# Substitutions in a nanobody against a glutaredoxin domain-containing protein

Target, a glutaredoxin domain-containing protein: MIEVFTSKYCAPCKILKKFLSELNIKYIEVNIDSPDGMERFMKLKTNAIPVMRFRNGKLFIGCPRKKEELIKVLRENGEKVSL

Starting nanobody, numbered sequentially along the chain: EVQLVESGGGQVETGGSLRLSCQASGSTSAIQRWAWFRQRPGKEREFVATIRLADGRTTYGSSVKGRFTISRDNAKSTVYLQMNSLKPEDTAVYYCYAQAGFRVSWGQGTQVTVSS

Co-folded model of the target and the binder:
Amino acid sequence: MIEVFTSKYCAPCKILKKFLSELNIKYIEVNIDSPDGMERFMKLKTNAIPVMRFRNGKLFIGCPRKKEELIKVLRENGEKVSL
Amino acid sequence: EVQLVESGGGQVETGGSLRLSCQASGSTSAIQRWAWFRQRPGKEREFVATIRLADGRTTYGSSVKGRFTISRDNAKSTVYLQMNSLKPEDTAVYYCYAQAGFRVSWGQGTQVTVSS
Repeated sequence: MIEVFTSKYCAPCKILKKFLSELNIKYIEVNIDSPDGMERFMKLKTNAIPVMRFRNGKLFIGCPRKKEELIKVLRENGEKVSL
Repeated sequence: EVQLVESGGGQVETGGSLRLSCQASGSTSAIQRWAWFRQRPGKEREFVATIRLADGRTTYGSSVKGRFTISRDNAKSTVYLQMNSLKPEDTAVYYCYAQAGFRVSWGQGTQVTVSS
């Protein structure tokens, strides 16, 4: 399942979650506002959120500008998208 | 962007105290949360403490609760870690962390060594 690293202080995180929900993509939210989420996030060694971690272990940092771009990113990283 | 510089590390005997400081520069008005992490020898980085700027709410790791205190000085864009009742297992590199919206920043770390 895709992991999505987020924070309540992150406006692009809200947009990404909205896009994923509208596309019916199942994901696990890892909230970095918690100690556990912070520790998981630091292992990624990145300086920005949101981050998607795909099942193949690859990362995408940030939020695509449009749902259509998100679909491309998901498919490029081996995730199925049903339209 | 925010840059972070830690200071105040050093060597101290068991039972002693140290105060770490971390000063931010750059776009510091956007900081919403501070944290301290540490990396003990041979271990992964672990959570120590966090403070939310807006209301000052704090959370501590279980191994340091009651001994360490995180605080901030918003006017100086600085976070502190007061470490009391230090133990040899507190020996680590301590890292400052700041979150500004969707960006996070880490310091380079400061060494704390607690001798027997």

All structures and binding effects described here are computed predictions, not measurements.

## 1. V104I

Q: What happens when V104, in the binder's CDR3, gains one carbon through V104I?

A: The variant is predicted to bind more tightly. Both valine and isoleucine rest against target F41 and N47 and share a backbone hydrogen bond with N47. Since the partners are unchanged, the larger side chain probably fills the same site more completely. V104I enters the parent sequence, on which subsequent variants are built.

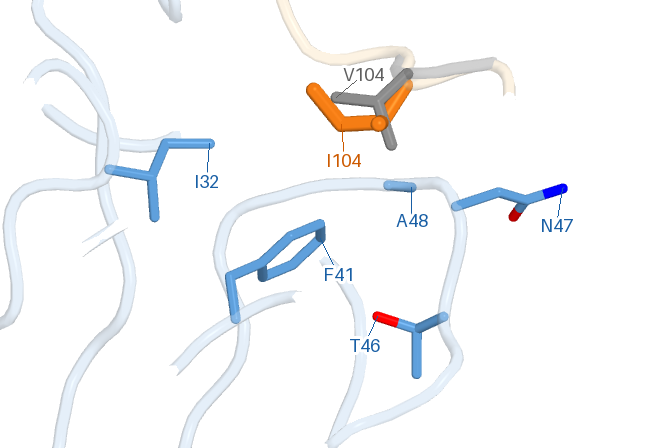
V104I is shown with the old side chain in gray, the new one in orange, and target residues including I32, F41 and N47 in blue. Only one of the repeated predictions is pictured each time, with dashes for its possible hydrogen bonds; a bond that most other predictions lack is treated as absent in the text.

## 2. R33I

Q: How does R33I, which replaces a charged CDR1 side chain with a hydrophobic one, fare?

A: The calculation favors it. Binder R33 forms a salt bridge with target D33, hydrogen bonds to the backbone of target I32 and D33, and touches target M38. Isoleucine gives up the polar bonds and lies against target Y9 and D33. A compact nonpolar group beside the tyrosine ring may be worth more than bonds that require a flexible arginine to shed water and hold still. R33I joins the parent sequence.

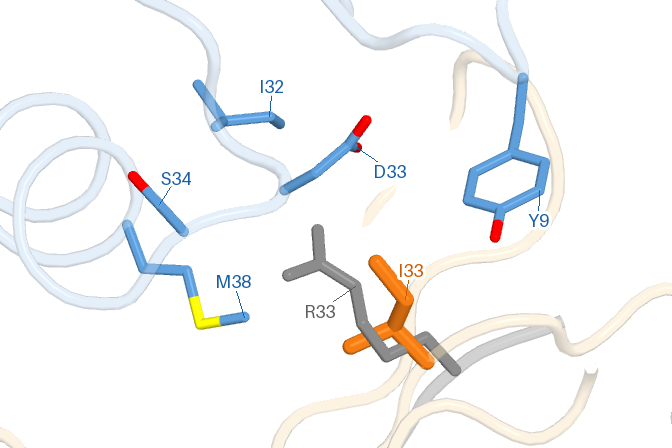
R33I is shown with target Y9, I32, D33 and M38.

## 3. R52W

Q: What is the effect of placing a large aromatic ring in CDR2 with R52W?

A: Binding is predicted to be weaker. Binder R52 sits near the similarly charged target K8. Tryptophan removes that pairing, hydrogen bonds to the backbone of target D33 and meets target P35, while binder I104 gains contact with target I49. These changes look helpful, so the contacts do not explain the result. R52 stays.

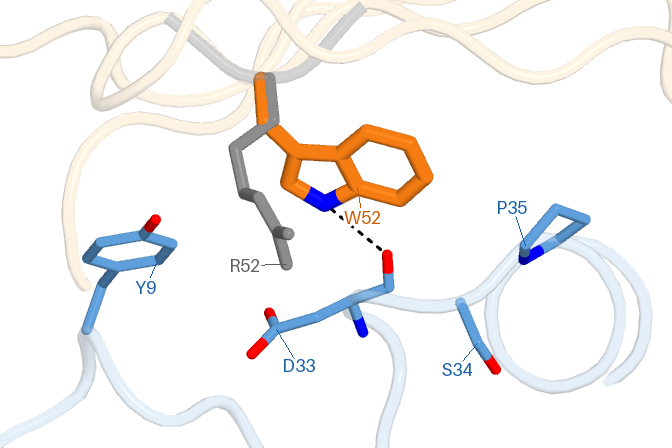
R52W is shown with target Y9, D33 and P35.

## 4. Q99N+F102G

Q: How does the model respond when Q99N+F102G shrinks two CDR3 residues?

A: It rates the variant less likely to bind. Binder N99 keeps the hydrogen bond to target S7, and G102 keeps the backbone bond to target I49. The phenylalanine's packing against target P12 and I49 disappears, although binder A35 gains contact with target M38. Lost packing or a more flexible loop could be responsible, but the two substitutions cannot be judged separately. Neither is kept.

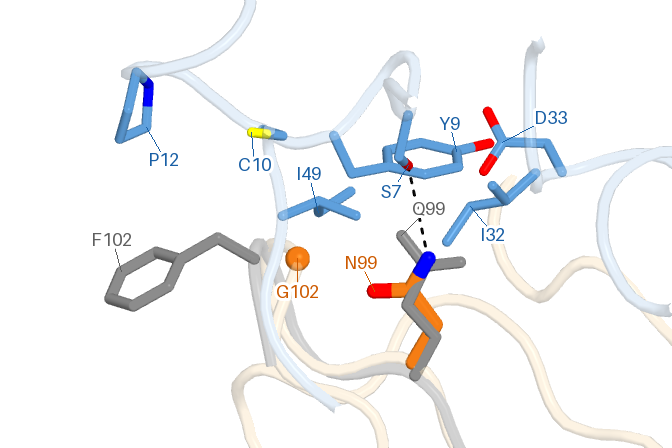
Q99N+F102G is shown with target S7, Y9, P12 and I49.

## 5. R57S

Q: What follows from removing a positive charge in CDR2 with R57S?

A: Predicted binding is about the same. Neither arginine nor serine has a lasting contact with the target here, which probably explains the tolerance. Binder I104 picks up a contact with target I49 without evident benefit, and the parent sequence is unchanged.

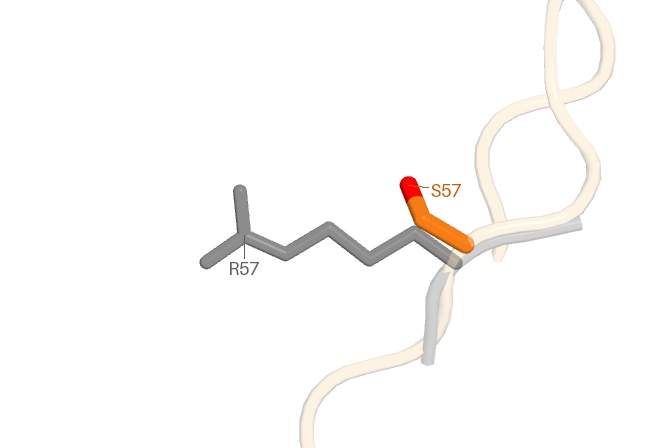
R57S is shown with no target residue near enough to draw.

## 6. R52K

Q: How does R52K, an exchange of one basic residue for another in CDR2, compare with the parent sequence?

A: The calculation finds little difference. Lysine lies against target D33 and no longer has arginine's close approach to target K8. Since neither lysine nor tryptophan improves the prediction, that apparent charge repulsion seems to cost little. R52 is retained.

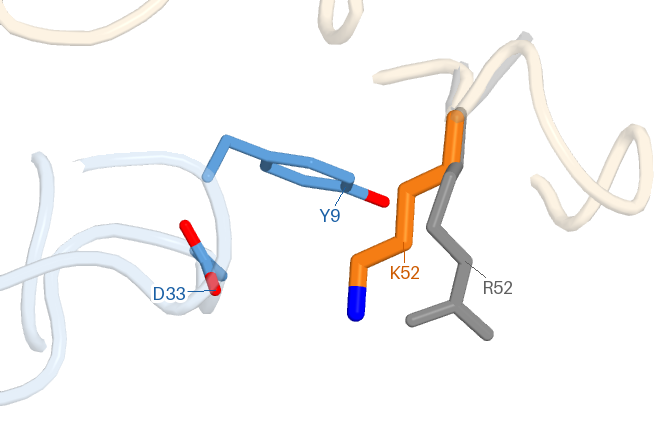
R52K is shown with target Y9 and D33.

## 7. Y97S

Q: What does Y97S do by trading an aromatic CDR3 residue for a small polar one?

A: It is strongly disfavored by the calculation. Binder Y97 presses against target M38, whereas serine makes no stable contact. Binder T50 also loses its contact with M38, and binder F37 loses target E39. A new contact between binder I104 and target I49 does not compensate. The ring likely helps enclose the methionine, and Y97 stays.

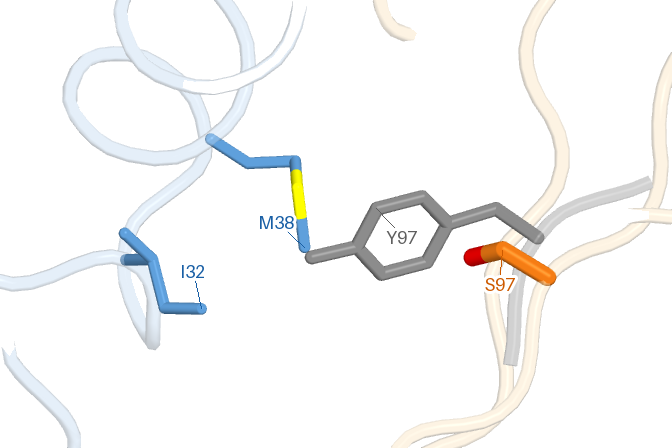
Y97S is shown with target I32 and M38.

## 8. Q99K

Q: What happens when Q99K adds a positive charge to CDR3?

A: The variant is far less likely to bind, by the model. Binder Q99 hydrogen bonds to target S7, but with lysine the nanobody cannot be placed reliably, so its contacts are unknown. One possibility is that a long, charged side chain is costly to bury near target Y9, I32 and I49. The substitution is dropped.

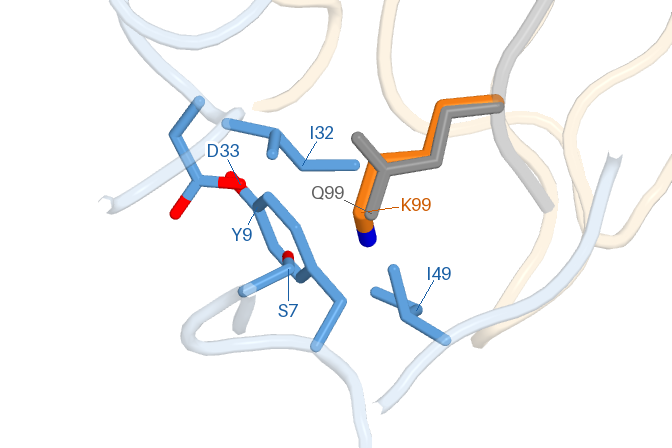
Q99K is overlaid on the parent's pose, with target S7, Y9, I32, D33 and I49.

## 9. F102L

Q: How does F102L, an aromatic-to-aliphatic change in CDR3, turn out?

A: Much weaker binding is predicted. Binder F102 covers target P12 and I49 and shares a backbone hydrogen bond with I49. The leucine variant yields no dependable binding arrangement, leaving the cause unclear. Hydrophobic character alone appears insufficient at this position, and the parent sequence stands.

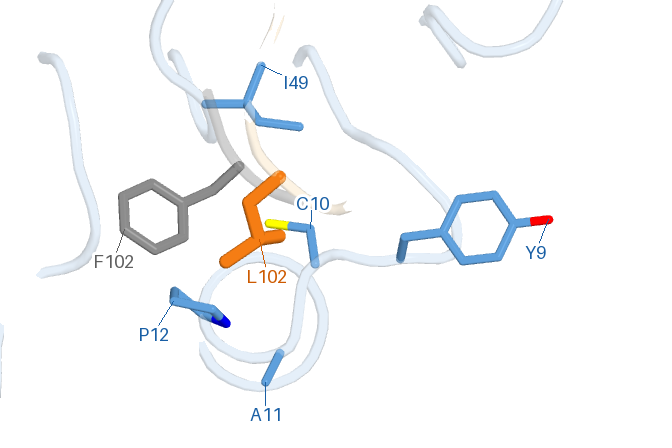
F102L is shown with target C10, P12 and I49.

## 10. G101S

Q: What comes of giving a CDR3 glycine a small side chain through G101S?

A: The prediction is essentially unchanged. Glycine and serine both only graze target Y9, C10 and I49. There seems to be room for the hydroxyl-bearing side chain, but it finds no firm partner. G101 remains.

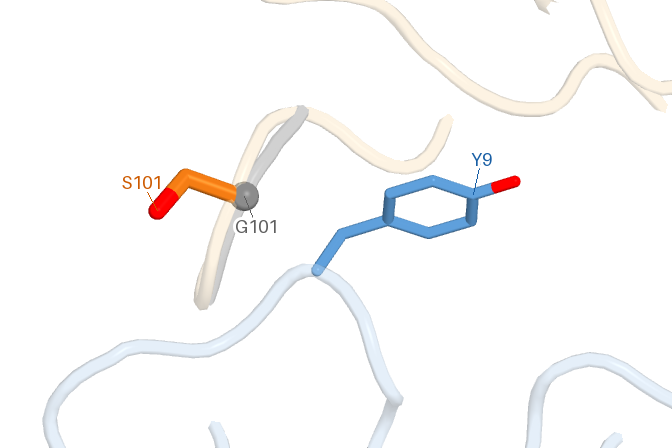
G101S is shown with target Y9.

## 11. R103L

Q: How does the calculation treat R103L, which makes a charged CDR3 position nonpolar?

A: It is neither favored nor disfavored. Binder R103 brushes target N47, and leucine makes similarly light contact with N47 and A48. Binder I104 also gains contact with target I49. Side chain 103 appears peripheral to the interface, and the substitution is not adopted.

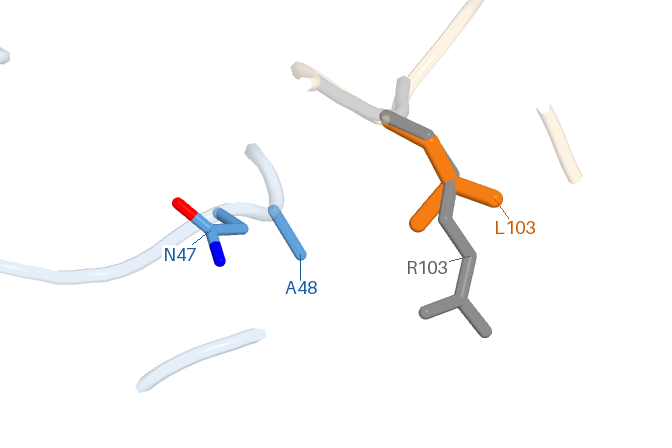
R103L is shown with target N47 and A48.

## 12. T59G

Q: What is the result of removing a CDR2 side chain with T59G?

A: The variant is about as likely to bind as the parent sequence, by the model. Binder T59 touches target P35, and glycine loses that contact. Nearby, target M38 gains binder A35 as a partner and loses binder T50. The threonine's contact with P35 therefore looks dispensable, but with nothing gained, T59 stays.

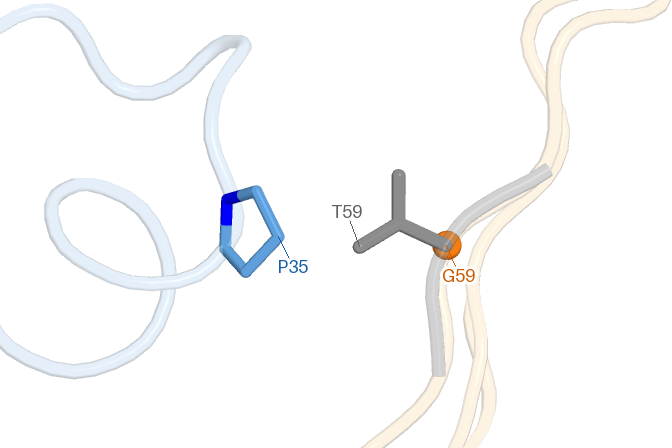
T59G is shown with target P35.

## 13. G101A+R103G

Q: What happens when G101A+R103G moves the glycine along CDR3?

A: The calculation strongly disfavors the pair. In the parent, binder G101 skims target Y9, C10 and I49, and R103 skims target N47. The variant's placement is too uncertain to read contacts from. Moving a glycine may alter the loop shape that supports the backbone bonds at binder positions 102 and 104, though neither substitution can be blamed alone. Both are discarded.

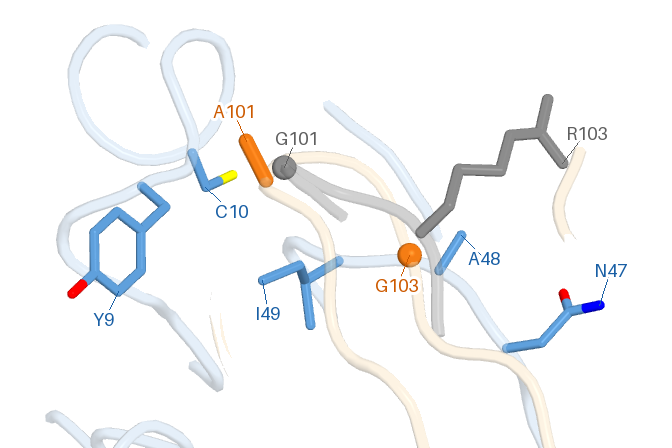
G101A+R103G is overlaid on the parent's pose, with target Y9, C10, N47 and I49.

## 14. I33L+A35V

Q: How do two aliphatic changes in CDR1, I33L+A35V, affect the design?

A: It is predicted to bind much more weakly. Binder I33 lies against target Y9 and D33, whereas L33 only just reaches target M38. Binder V35 contacts M38 more fully than alanine does, but binder F37 and T50 lose that methionine, and F37 also loses target E39. Binder R45 gains a hydrogen bond to the backbone of target M42 while coming up against the like charge of target K45.

This pattern suggests a shifted interface, which either substitution could cause. The parent sequence keeps I33 and A35.

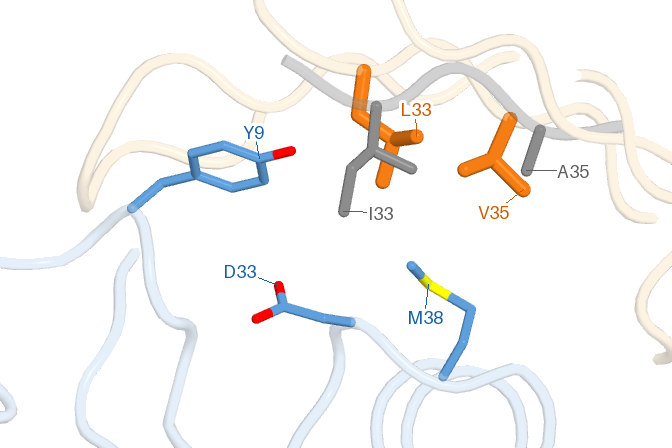
I33L+A35V is shown with target Y9, D33 and M38.

## 15. Q32M+I104Y

Q: What does the model make of Q32M+I104Y, which alters CDR1 and CDR3 together?

A: It finds binding far less likely. Binder Q32 rests on target Y9, while I104 fits among target I32, F41 and N47 and forms a backbone bond with N47. No trustworthy complex emerges for the variant. Tyrosine may be too bulky for a site that accepts valine and isoleucine, but an effect of Q32M cannot be excluded. Neither is carried forward.

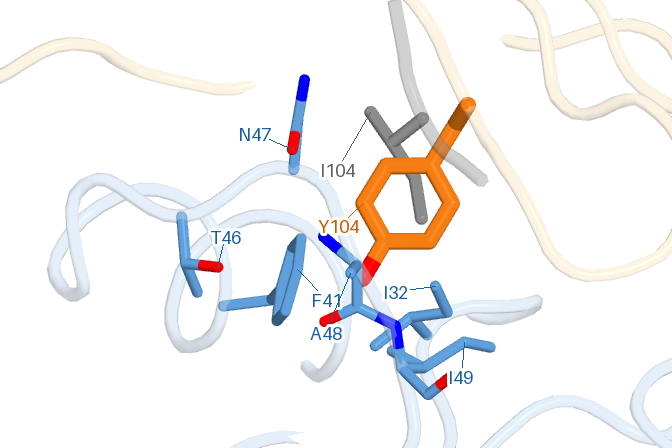
I104Y is shown with target I32, F41, N47 and I49.

## 16. Q32N+F102S

Q: What is the outcome of Q32N+F102S, which puts smaller residues in CDR1 and CDR3?

A: Tighter binding is predicted. Binder N32 touches target Y9, as glutamine does. S102 preserves both the contacts with target P12 and I49 and the backbone bond to I49. Elsewhere, binder A35 gains target M38 and binder F37 loses target E39.

Position 102 evidently needs no aromatic ring in this setting. The largely similar contacts do not explain the gain, however, and the credit belongs to the pair. Both substitutions enter the parent sequence.

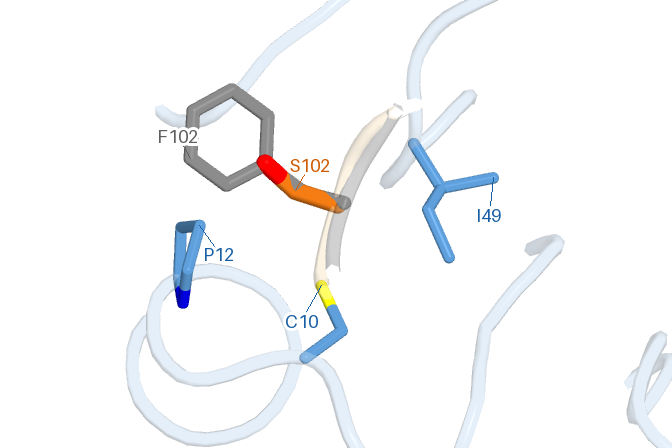
F102S is shown with target C10, P12 and I49.

## 17. Q99L

Q: How does Q99L, which replaces a CDR3 amide with a hydrocarbon, fare?

A: Predicted binding holds roughly level. The hydrogen bond from binder Q99 to target S7 gives way to glancing contacts with target S7, Y9, I32, D33 and I49. That bond thus appears optional, which suggests that lysine's earlier penalty has more to do with its charge or length. Q99 is retained.

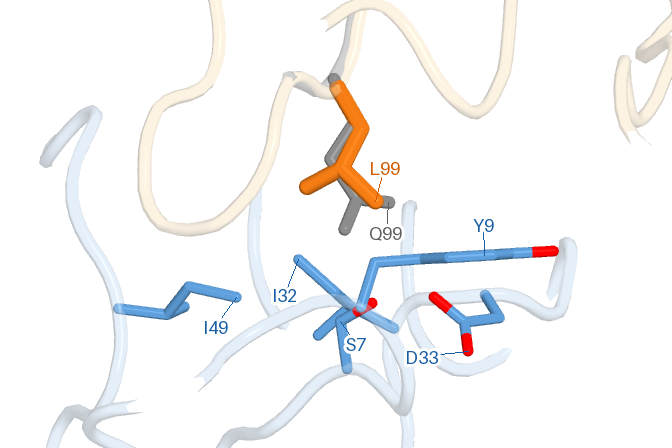
Q99L is shown with target S7, Y9, I32, D33 and I49.

## 18. Y97L

Q: What happens when Y97L puts a branched aliphatic residue at the start of CDR3?

A: The variant is heavily disfavored by the calculation. Leucine still reaches target M38, as tyrosine does, but binder A35 loses M38 and binder F47 loses its packing against target M38 and E39. Together with Y97S, this suggests that tyrosine's size and shape support the surrounding contacts. Y97 stays.

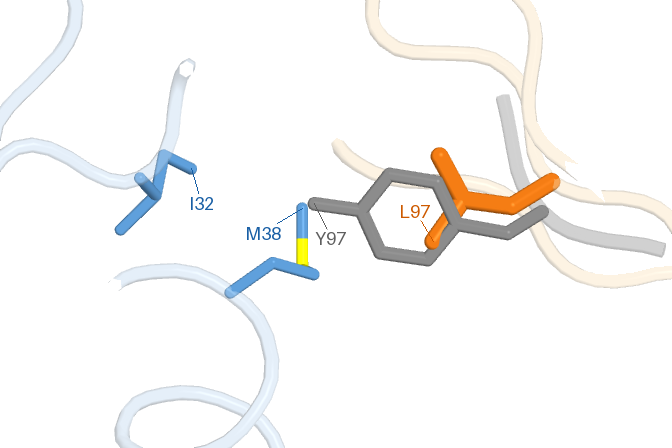
Y97L is shown with target I32 and M38.

## 19. T50L

Q: What is the effect of a larger, more hydrophobic CDR2 residue in T50L?

A: The model sees no clear change in binding. Binder T50 touches target M38, and leucine extends to target P35 as well. Meanwhile, binder Q99 exchanges its hydrogen bond to target S7 for one to target D33 and meets target I32. These rearrangements bring no net advantage, so the parent sequence keeps T50.

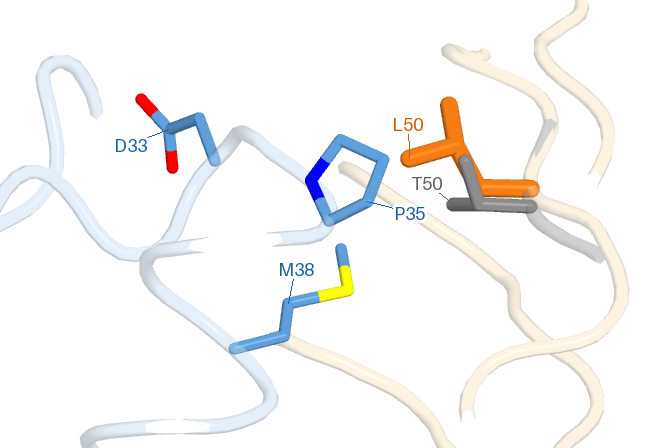
T50L is shown with target D33, P35 and M38.

## The resulting design

The best design overall carries Q32N+R33I+F102S+V104I and is predicted to bind much more tightly than the starting nanobody, with a confidently modelled interface.

Final sequence: EVQLVESGGGQVETGGSLRLSCQASGSTSAINIWAWFRQRPGKEREFVATIRLADGRTTYGSSVKGRFTISRDNAKSTVYLQMNSLKPEDTAVYYCYAQAGSRISWGQGTQVTVSS

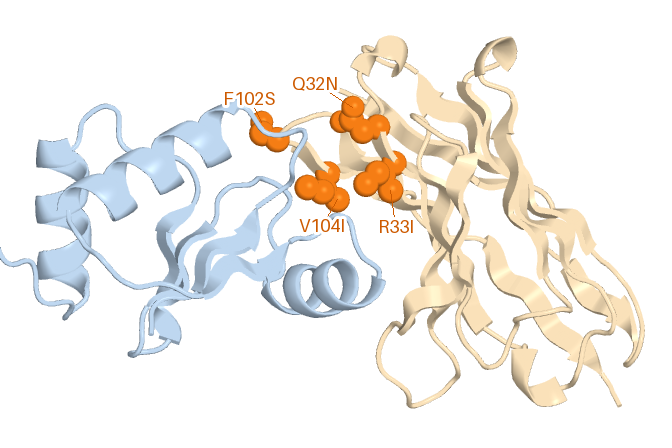
The final complex is shown with the target in pale blue, the binder in pale orange, and the side chains that differ from the start as orange spheres.

## What the predictions favor against this target

The predictions favor an aromatic enclosure around the target helix bearing M38 and M42. Binder F37, F47 and Y97 surround M38 with help from A35 and T50, while F37, R45 and W106 meet M42. Tyrosine at 97 is strongly preferred to serine or leucine. The framework residues are never substituted, so their role is inferred from contacts alone.

In CDR3, the favored designs keep backbone hydrogen bonds from binder position 102 to target I49 and from 104 to target N47. Isoleucine is the best residue tried at 104. Position 102 accepts phenylalanine, and the design does better with serine there when paired with N32. In CDR1, binder position 33 favors isoleucine against target Y9 and D33 over a salt-bridging arginine. Binder position 99 accepts uncharged glutamine or leucine.

The calculations argue against lysine at binder position 99, leucine at 102 and tryptophan at 52. They also disfavor Q99N+F102G, G101A+R103G, I33L+A35V and Q32M+I104Y as pairs. T50L, R52K, R57S, T59G, G101S and R103L are each tolerated without benefit. Added contacts alone are a poor guide here: the predictions favor a close fit that preserves the M38 enclosure and the CDR3 backbone pairing.